Researcher: The target is the delta subunit of nitrate reductase 1 from Selenomonadaceae, possibly just one domain of it: MMTETTEYQKTLSLAAYLFAYPHAEWWTKLPACRQEAASLENPQNKQIILDTLDYIEIMGHKEYEELYVRTFEFSANTNLYLTMHDRTDFGKQAREMLEFKNLFLDNGYDLNKELPDFLPALLELAAHLSAEQAGKVLSRIQPKIELLRQRFVAAKLAHTFLLDVILTETDELEGATA

The starting design is a 75-residue minibinder: SSLSDEDRDEVTRFVVDVLRDVIRRFGGEDEEVQAFIRRVITLAPFVLEFGEDEDDVEEFIDRVRRWKDRLIRVQ

How does it sit?

Modeller: Every structure and outcome here is a prediction, with no laboratory measurement behind it. The binder's second helix runs from the target's Phe74 past Met84 and Phe90 to Met97 and Leu98. Its third helix meets the target's loop around Lys113, then a patch comprising Tyr21, Glu65, Val69 and Glu73.

Researcher: In the binder, Asp56 forms a salt bridge with the target's Lys113, and Val74 rests on the target's Val69 and Arg70. True or false: Asp56→Tyr/Val74→Glu changes binding very little.

Modeller: False; predicted binding deteriorates sharply, and no reliable pose emerges. Losing a charge pair could hurt, as could putting a carboxylate against the target's valine, but the two effects can't be separated.

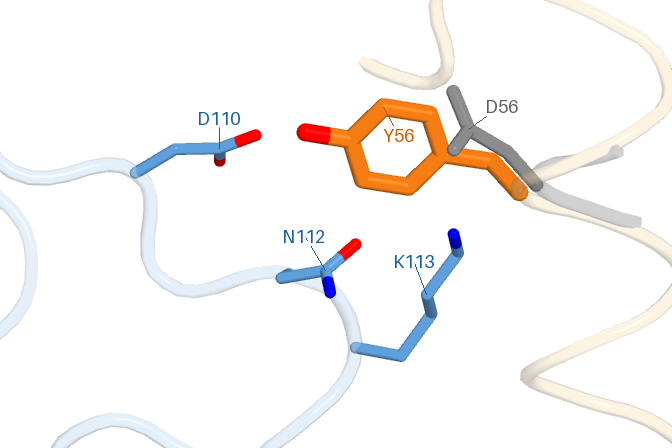
Asp56→Tyr overlaid on the starting pose near the target's Asp110, Asn112 and Lys113, with the old side chain gray, the new one orange and target residues blue. Only one of the repeated predictions is pictured each time, with dashes for its possible hydrogen bonds; some don't hold up in repeat predictions, and the text doesn't count them.

Researcher: The binder's Arg39 hydrogen-bonds to the backbone of the target's Glu73 and lies against Phe74, Tyr81 and Leu115. Does Arg39→Val sacrifice binding strength?

Modeller: Yes, predicted strength falls, and the binder's placement becomes uncertain. Valine probably lacks the reach, and its side chain cannot donate a hydrogen bond.

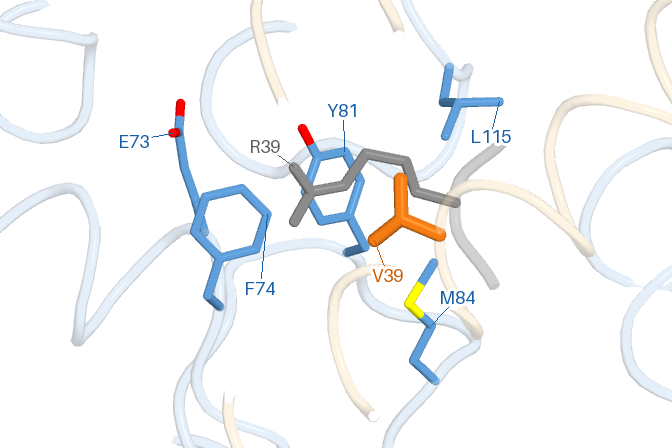
Arg39→Val with the target's Glu73, Phe74, Tyr81, Met84 and Leu115.

Researcher: The binder's Arg70 touches the target's Tyr21 and Val69 and pairs with Glu73. Would you expect Asp56→Trp/Arg70→Asp, which also replaces the partner of the target's Lys113, to destabilise the complex?

Modeller: Yes, it is likely destabilised, with no dependable pose. Aspartate may repel the target's Glu73, though the tryptophan could contribute too.

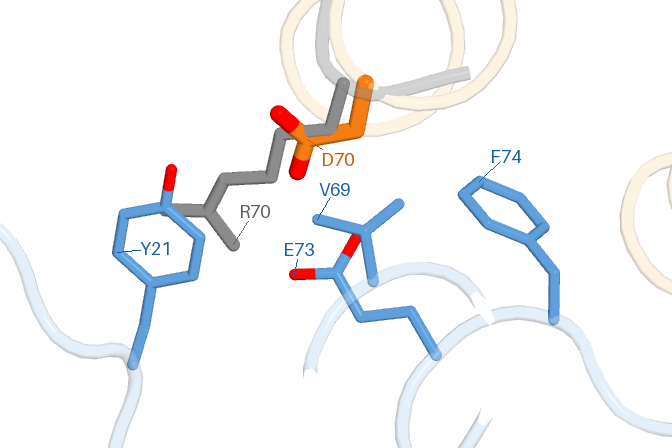
Arg70→Asp with the target's Tyr21, Val69, Glu73 and Phe74.

Researcher: The binder's Arg73 hydrogen-bonds to the target's Tyr21 and bridges to Glu65. With Arg73→Asp, should we expect improvement?

Modeller: No, expect a decline. There is no trustworthy pose, but a short acid presumably suits that glutamate poorly.

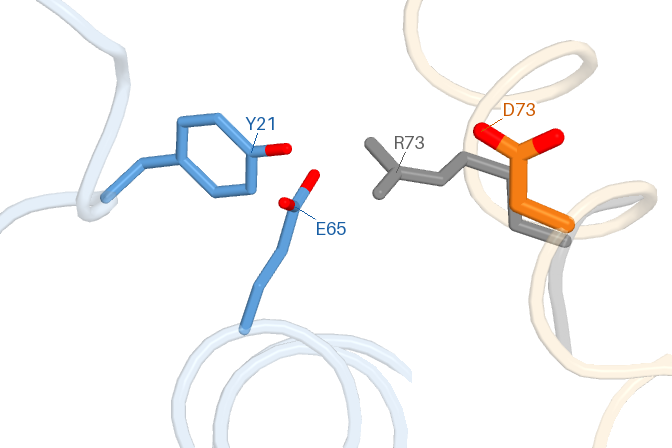
Arg73→Asp with the target's Tyr21 and Glu65.

Researcher: Neither Arg24 nor Val57 of the binder steadily touches the target. Is Arg24→Asp/Val57→Ala worth it?

Modeller: Not for binding; no real change is expected. Both replacements also stay off the target, which probably explains it. We keep the starting design.

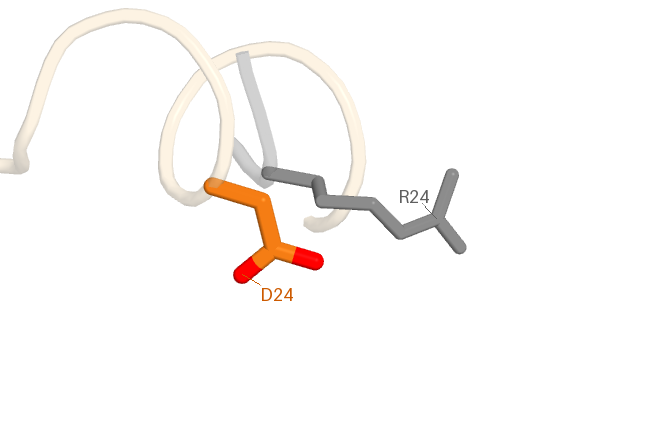
Arg24→Asp, with no target residue near enough to draw.

Researcher: The binder's Arg63 hydrogen-bonds to the backbone of the target's Lys113 and forms a salt bridge with Glu114. With Arg63→His, would the complex be more or less stable?

Modeller: Much more stable, by prediction. Histidine packs against the target's Lys113, Glu114 and Leu115, while the binder's Phe46 gains Ala94 and Leu98, and its Phe50 gains Ala94. The compact ring may let the binder settle more snugly, outweighing the lost polar bonds. This becomes the current lead.

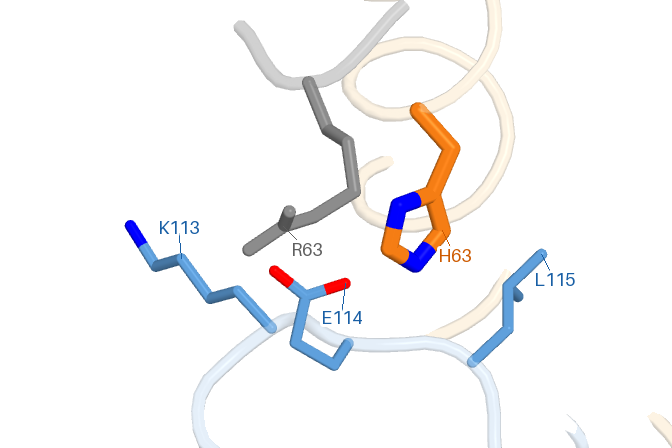
Arg63→His with the target's Lys113, Glu114 and Leu115.

Researcher: Now the binder's Arg38 leans on the target's Met84, and its Val74 contacts the target's Glu66, Val69 and Arg70. True or false: against the current lead, Arg38→Glu/Val74→Ala changes binding very little.

Modeller: False; a large loss is predicted. The glutamate keeps the target's Met84 and gains a salt bridge to Arg87, but alanine retains only Val69. The binder's Glu32 also loses its bridge to the target's Arg70. Reduced packing may be responsible, though neither edit is isolated.

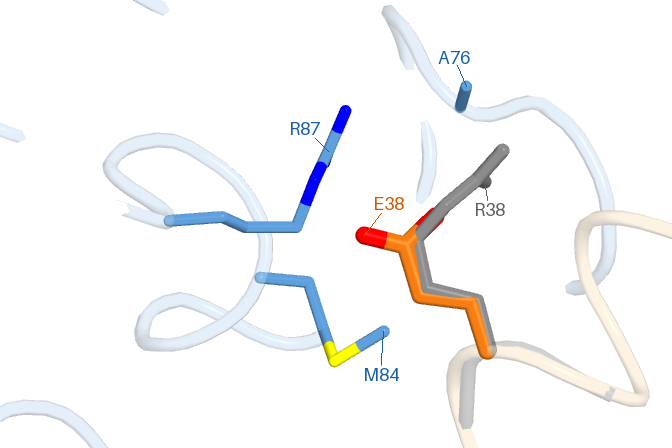
Arg38→Glu with the target's Ala76, Met84 and Arg87.

Researcher: The binder's Arg70 still lies on the target's Tyr21 and Val69, paired with Glu73. Does Arg70→Tyr sacrifice strength?

Modeller: Yes, a great deal in the prediction, leaving no convincing pose. Tyrosine offers packing surface but no positive charge, suggesting that this spot wants a flexible, basic side chain.

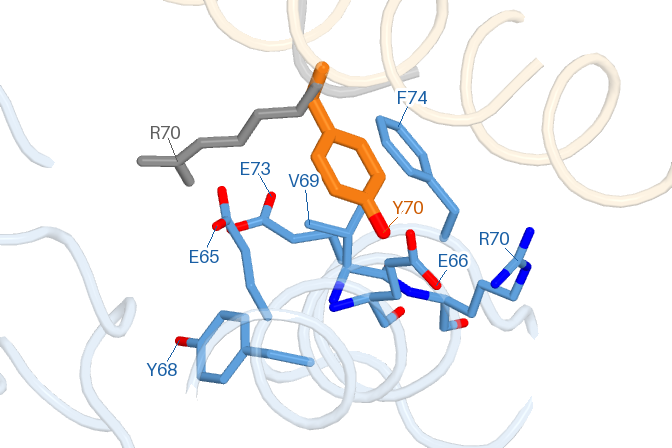
Arg70→Tyr overlaid on the earlier pose, near the target's Tyr68, Val69, Glu73 and Phe74.

Researcher: The binder's Phe36 sits against the target's Phe74. Would you expect Phe36→Pro to destabilise the complex?

Modeller: Yes, it is likely destabilised severely, and the binder has no clear placement. Proline removes the aromatic ring and lacks the backbone hydrogen a helix needs, so it may also distort the second helix.

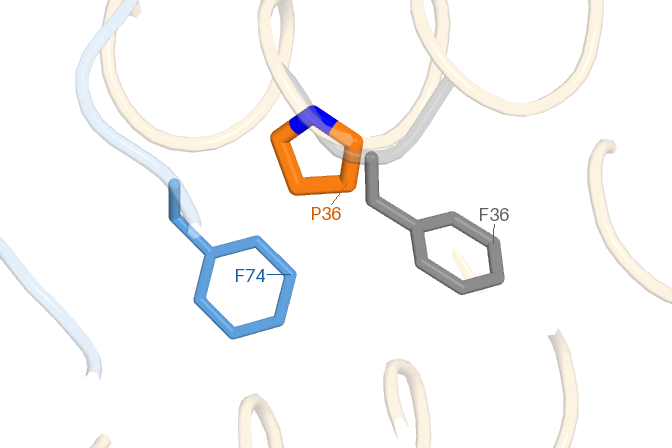
Phe36→Pro with the target's Phe74.

Researcher: The binder's Ala35 touches the target's Phe74, and its Phe50 covers the target's Ala94, Arg95 and Leu98. Should Ala35→Val/Phe50→Tyr improve the binder?

Modeller: Yes, improvement is expected. Valine extends to the target's Ser75 and Ala76, while tyrosine keeps the same neighbours. The binder's Glu31 and Arg39 also gain hydrogen bonds, to the target's Ala76 backbone and Thr83 respectively. Fuller packing may help, but the credit belongs to the pair. Both join the current lead.

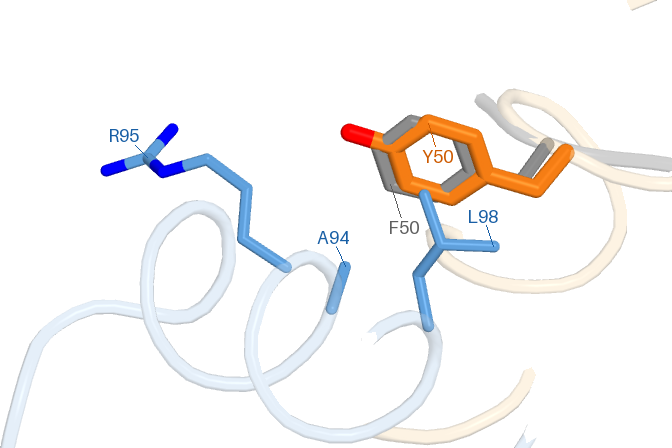
Phe50→Tyr with the target's Ala94, Arg95 and Leu98.

Researcher: The binder's Val35 now meets the target's Phe74, Ser75 and Ala76, while its Arg66 only grazes the target's Lys113. Is Val35→Tyr/Arg66→Lys worth it?

Modeller: Probably not; binding is predicted to fall. Tyrosine adds the target's Glu73, Met84 and a hydrogen bond to Asn79, while lysine just brushes Glu114. However, the binder's Glu31, Arg39 and Thr42 lose hydrogen bonds. The big ring may displace its neighbours, though the lysine could also matter.

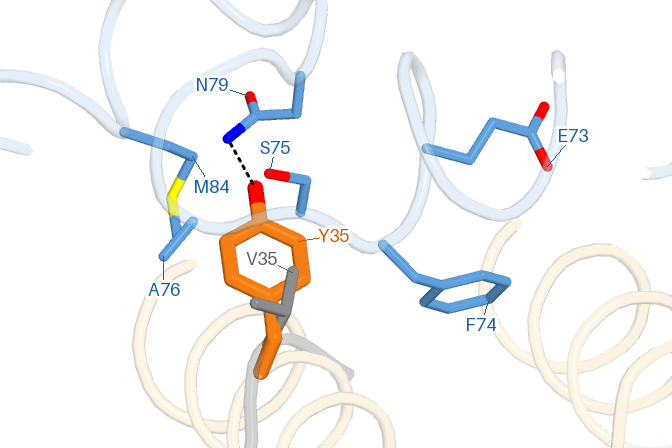
Val35→Tyr with the target's Glu73, Phe74, Ser75, Ala76, Asn79 and Met84.

Researcher: The binder's Phe46 lies on the target's Ala94, Met97 and Leu98, and its Glu59 currently has no steady partner. Would Phe46→Tyr/Glu59→Leu make the complex more or less stable?

Modeller: More stable, in the prediction. Tyrosine keeps those contacts, and leucine nestles against the target's Leu111, Lys113, Glu114 and Leu115. Salt bridges appear from the binder's Asp56 to the target's Lys101, and from its Arg66 to the target's Glu114. Covering the loop's nonpolar surface plausibly helps, although neither edit is seen alone. Both enter the current lead.

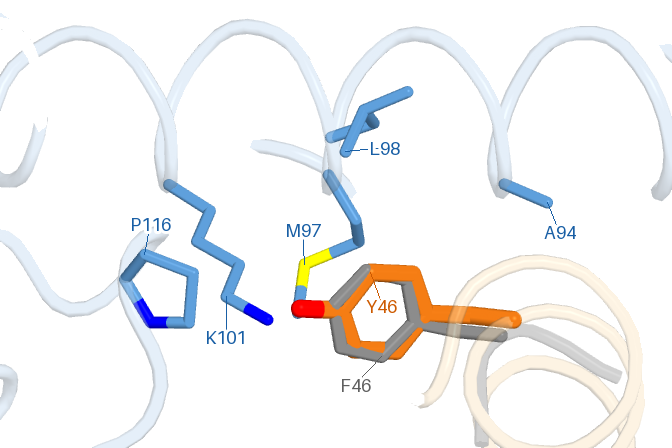
Phe46→Tyr with the target's Ala94, Met97, Leu98, Lys101 and Pro116.

Researcher: The binder's Pro45 makes no consistent target contact. True or false: Pro45→Val changes binding very little.

Modeller: True, as modelled. Valine reaches the target's Phe90 and Ala94, but the binder's Thr42 loses Phe90 and its Arg66 loses the bridge to Glu114. Gains and losses may cancel, so proline stays.

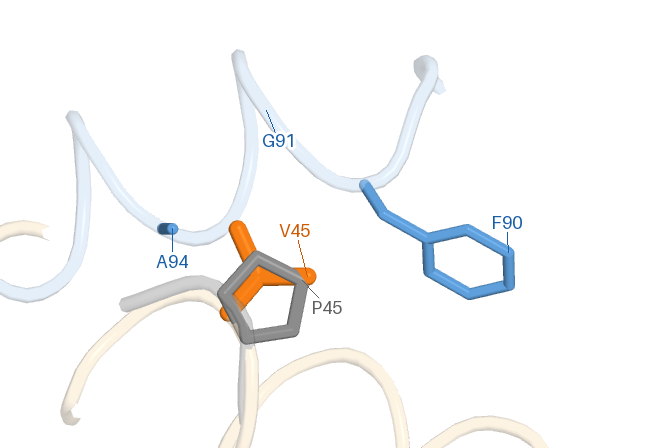
Pro45→Val with the target's Phe90, Gly91 and Ala94.

Researcher: The binder's Glu31 skims the target's Phe74 and Ala76, and its Thr42 touches the target's Phe90. Does Glu31→Asp/Thr42→Leu sacrifice strength?

Modeller: No, predicted strength is preserved. Aspartate makes no steady contact, while leucine keeps the target's Phe90 and adds Thr83 and Gln93. The glutamate probably contributes little. The current lead stands.

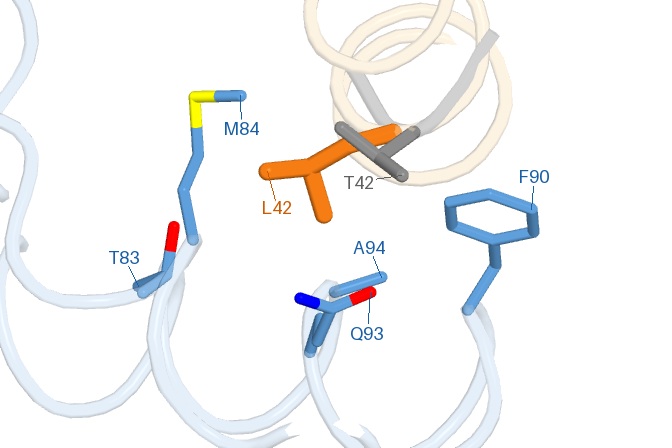
Thr42→Leu with the target's Thr83, Met84, Phe90, Gln93 and Ala94.

Researcher: The binder's Arg39 now lies on the target's Tyr81 and Met84 and pairs with Asp117. Its Arg70 still meets the target's Tyr21, Val69 and Glu73. Would you expect Arg39→Asp/Arg70→Gly to destabilise the complex?

Modeller: Yes, it is likely destabilised greatly. Aspartate keeps the target's Met84 and pairs with Arg87 instead, while glycine scarcely reaches Val69 and Phe74. The binder's Leu59 also loses the target's Leu111 and Leu115. Each arginine has already proved costly to replace alone, so both edits probably contribute.

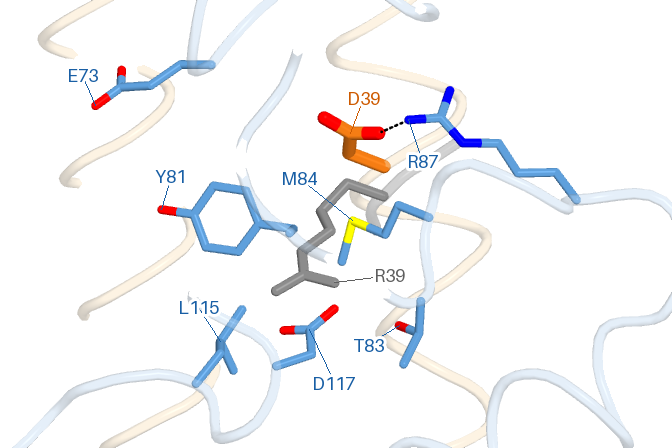
Arg39→Asp with the target's Tyr81, Met84, Arg87 and Asp117.

Researcher: Should Thr42→Leu alone, where the binder touches the target's Phe90, bring improvement?

Modeller: No, expect no meaningful change. Leucine again adds the target's Thr83 and Gln93, and the contacts don't explain why that brings no gain. Threonine stays.

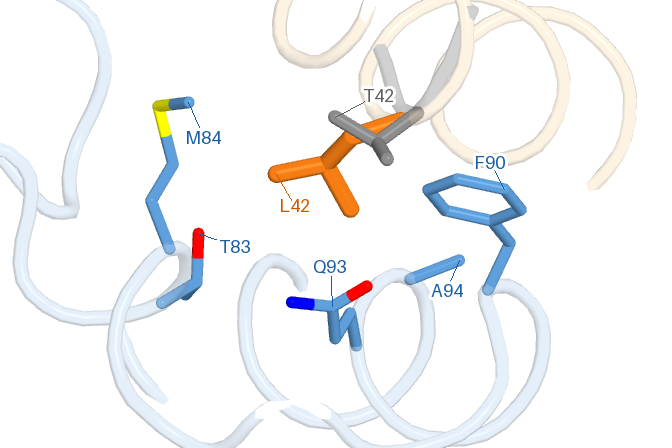
Thr42→Leu with the target's Thr83, Met84, Phe90, Gln93 and Ala94.

Researcher: The binder's Leu59 rests on the target's Leu111, Lys113, Glu114 and Leu115, and its His63 now sits on the target's Tyr81 and Leu115. Is Leu59→Arg/His63→Asp worth it?

Modeller: Probably not; binding is predicted to fall steeply. Arginine contacts only the target's Asn112, aspartate hardly reaches Leu115, and the binder's Asp56 loses its bridge to Lys101. Together, these charged replacements seem to give up the close fit against the loop.

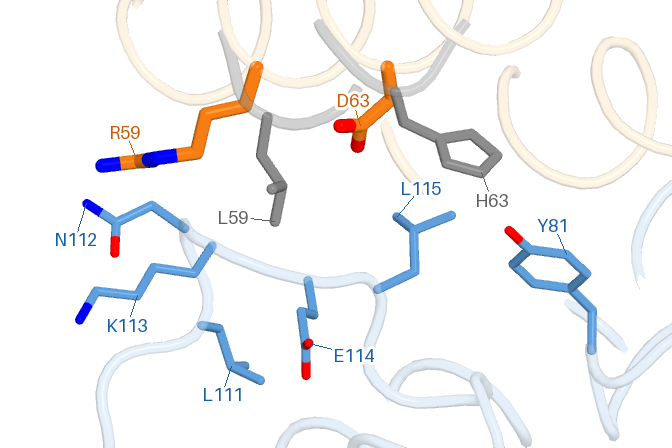
Leu59→Arg/His63→Asp with the target's Tyr81, Leu111, Asn112, Lys113, Glu114 and Leu115.

Researcher: The binder's Thr42 touches the target's Phe90. Its Val74 packs against the target's Val69 and Arg70, with a backbone hydrogen bond to the latter. Would Thr42→Leu/Val74→Leu make the complex more or less stable?

Modeller: About equally stable, as computed. The binder's Leu42 meets the target's Met84 and Gln93. Its Leu74 keeps valine's packing partners without the hydrogen bond, so similar nonpolar bulk seems sufficient. Neither edit is kept.

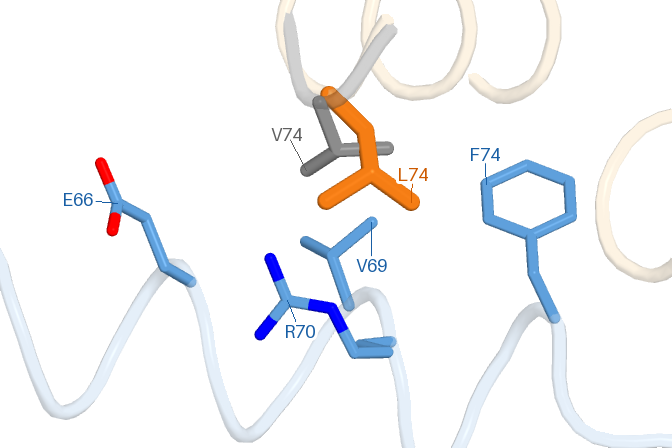
Val74→Leu with the target's Glu66, Val69, Arg70 and Phe74.

Researcher: Which design is best overall?

Modeller: The one carrying Ala35→Val/Phe46→Tyr/Phe50→Tyr/Glu59→Leu/Arg63→His. It is predicted to bind far better than the start, with a confidently modelled interface.

Its sequence is: SSLSDEDRDEVTRFVVDVLRDVIRRFGGEDEEVQVFIRRVITLAPYVLEYGEDEDDVELFIDHVRRWKDRLIRVQ

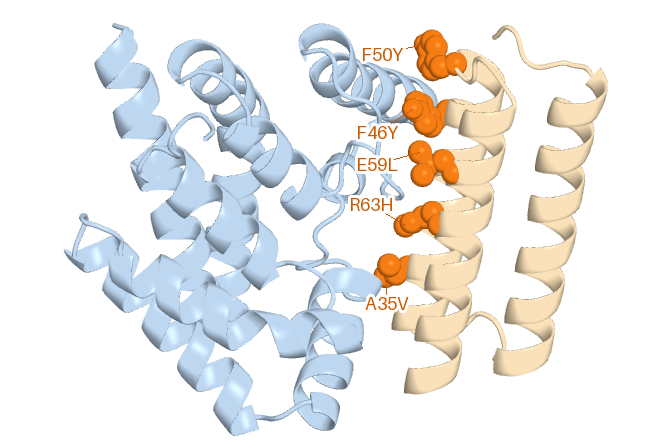
The whole final complex, with the target pale blue, the binder pale orange and side chains that differ from the start as orange spheres.

Researcher: What does this target want from a binder?

Modeller: The predictions favor arginines at binder positions 39, 70 and 73, facing the target's Asp117, Glu73 and Glu65 respectively. Replacing any of them alone lowers predicted binding.

They also favor close packing on the target's loop around Leu115, with histidine at binder position 63 and leucine at 59. Of the retained edits, only the histidine's benefit is isolated. The binder's Val35 and Phe36 suit the target's Phe74, and its tyrosines at 46 and 50 cover the target's Ala94 and Leu98. Valine or leucine serves at binder position 74, while extra nonpolar bulk at 42 or valine at 45 brings no predicted gain.

Avoid proline at binder position 36 and acids in place of those arginines. On the evidence of paired edits, be wary of tyrosine at 35, alanine or glutamate at 74, and charged replacements at 59 and 63. A new salt bridge or broader contact can still accompany weaker predicted binding when the surrounding fit suffers.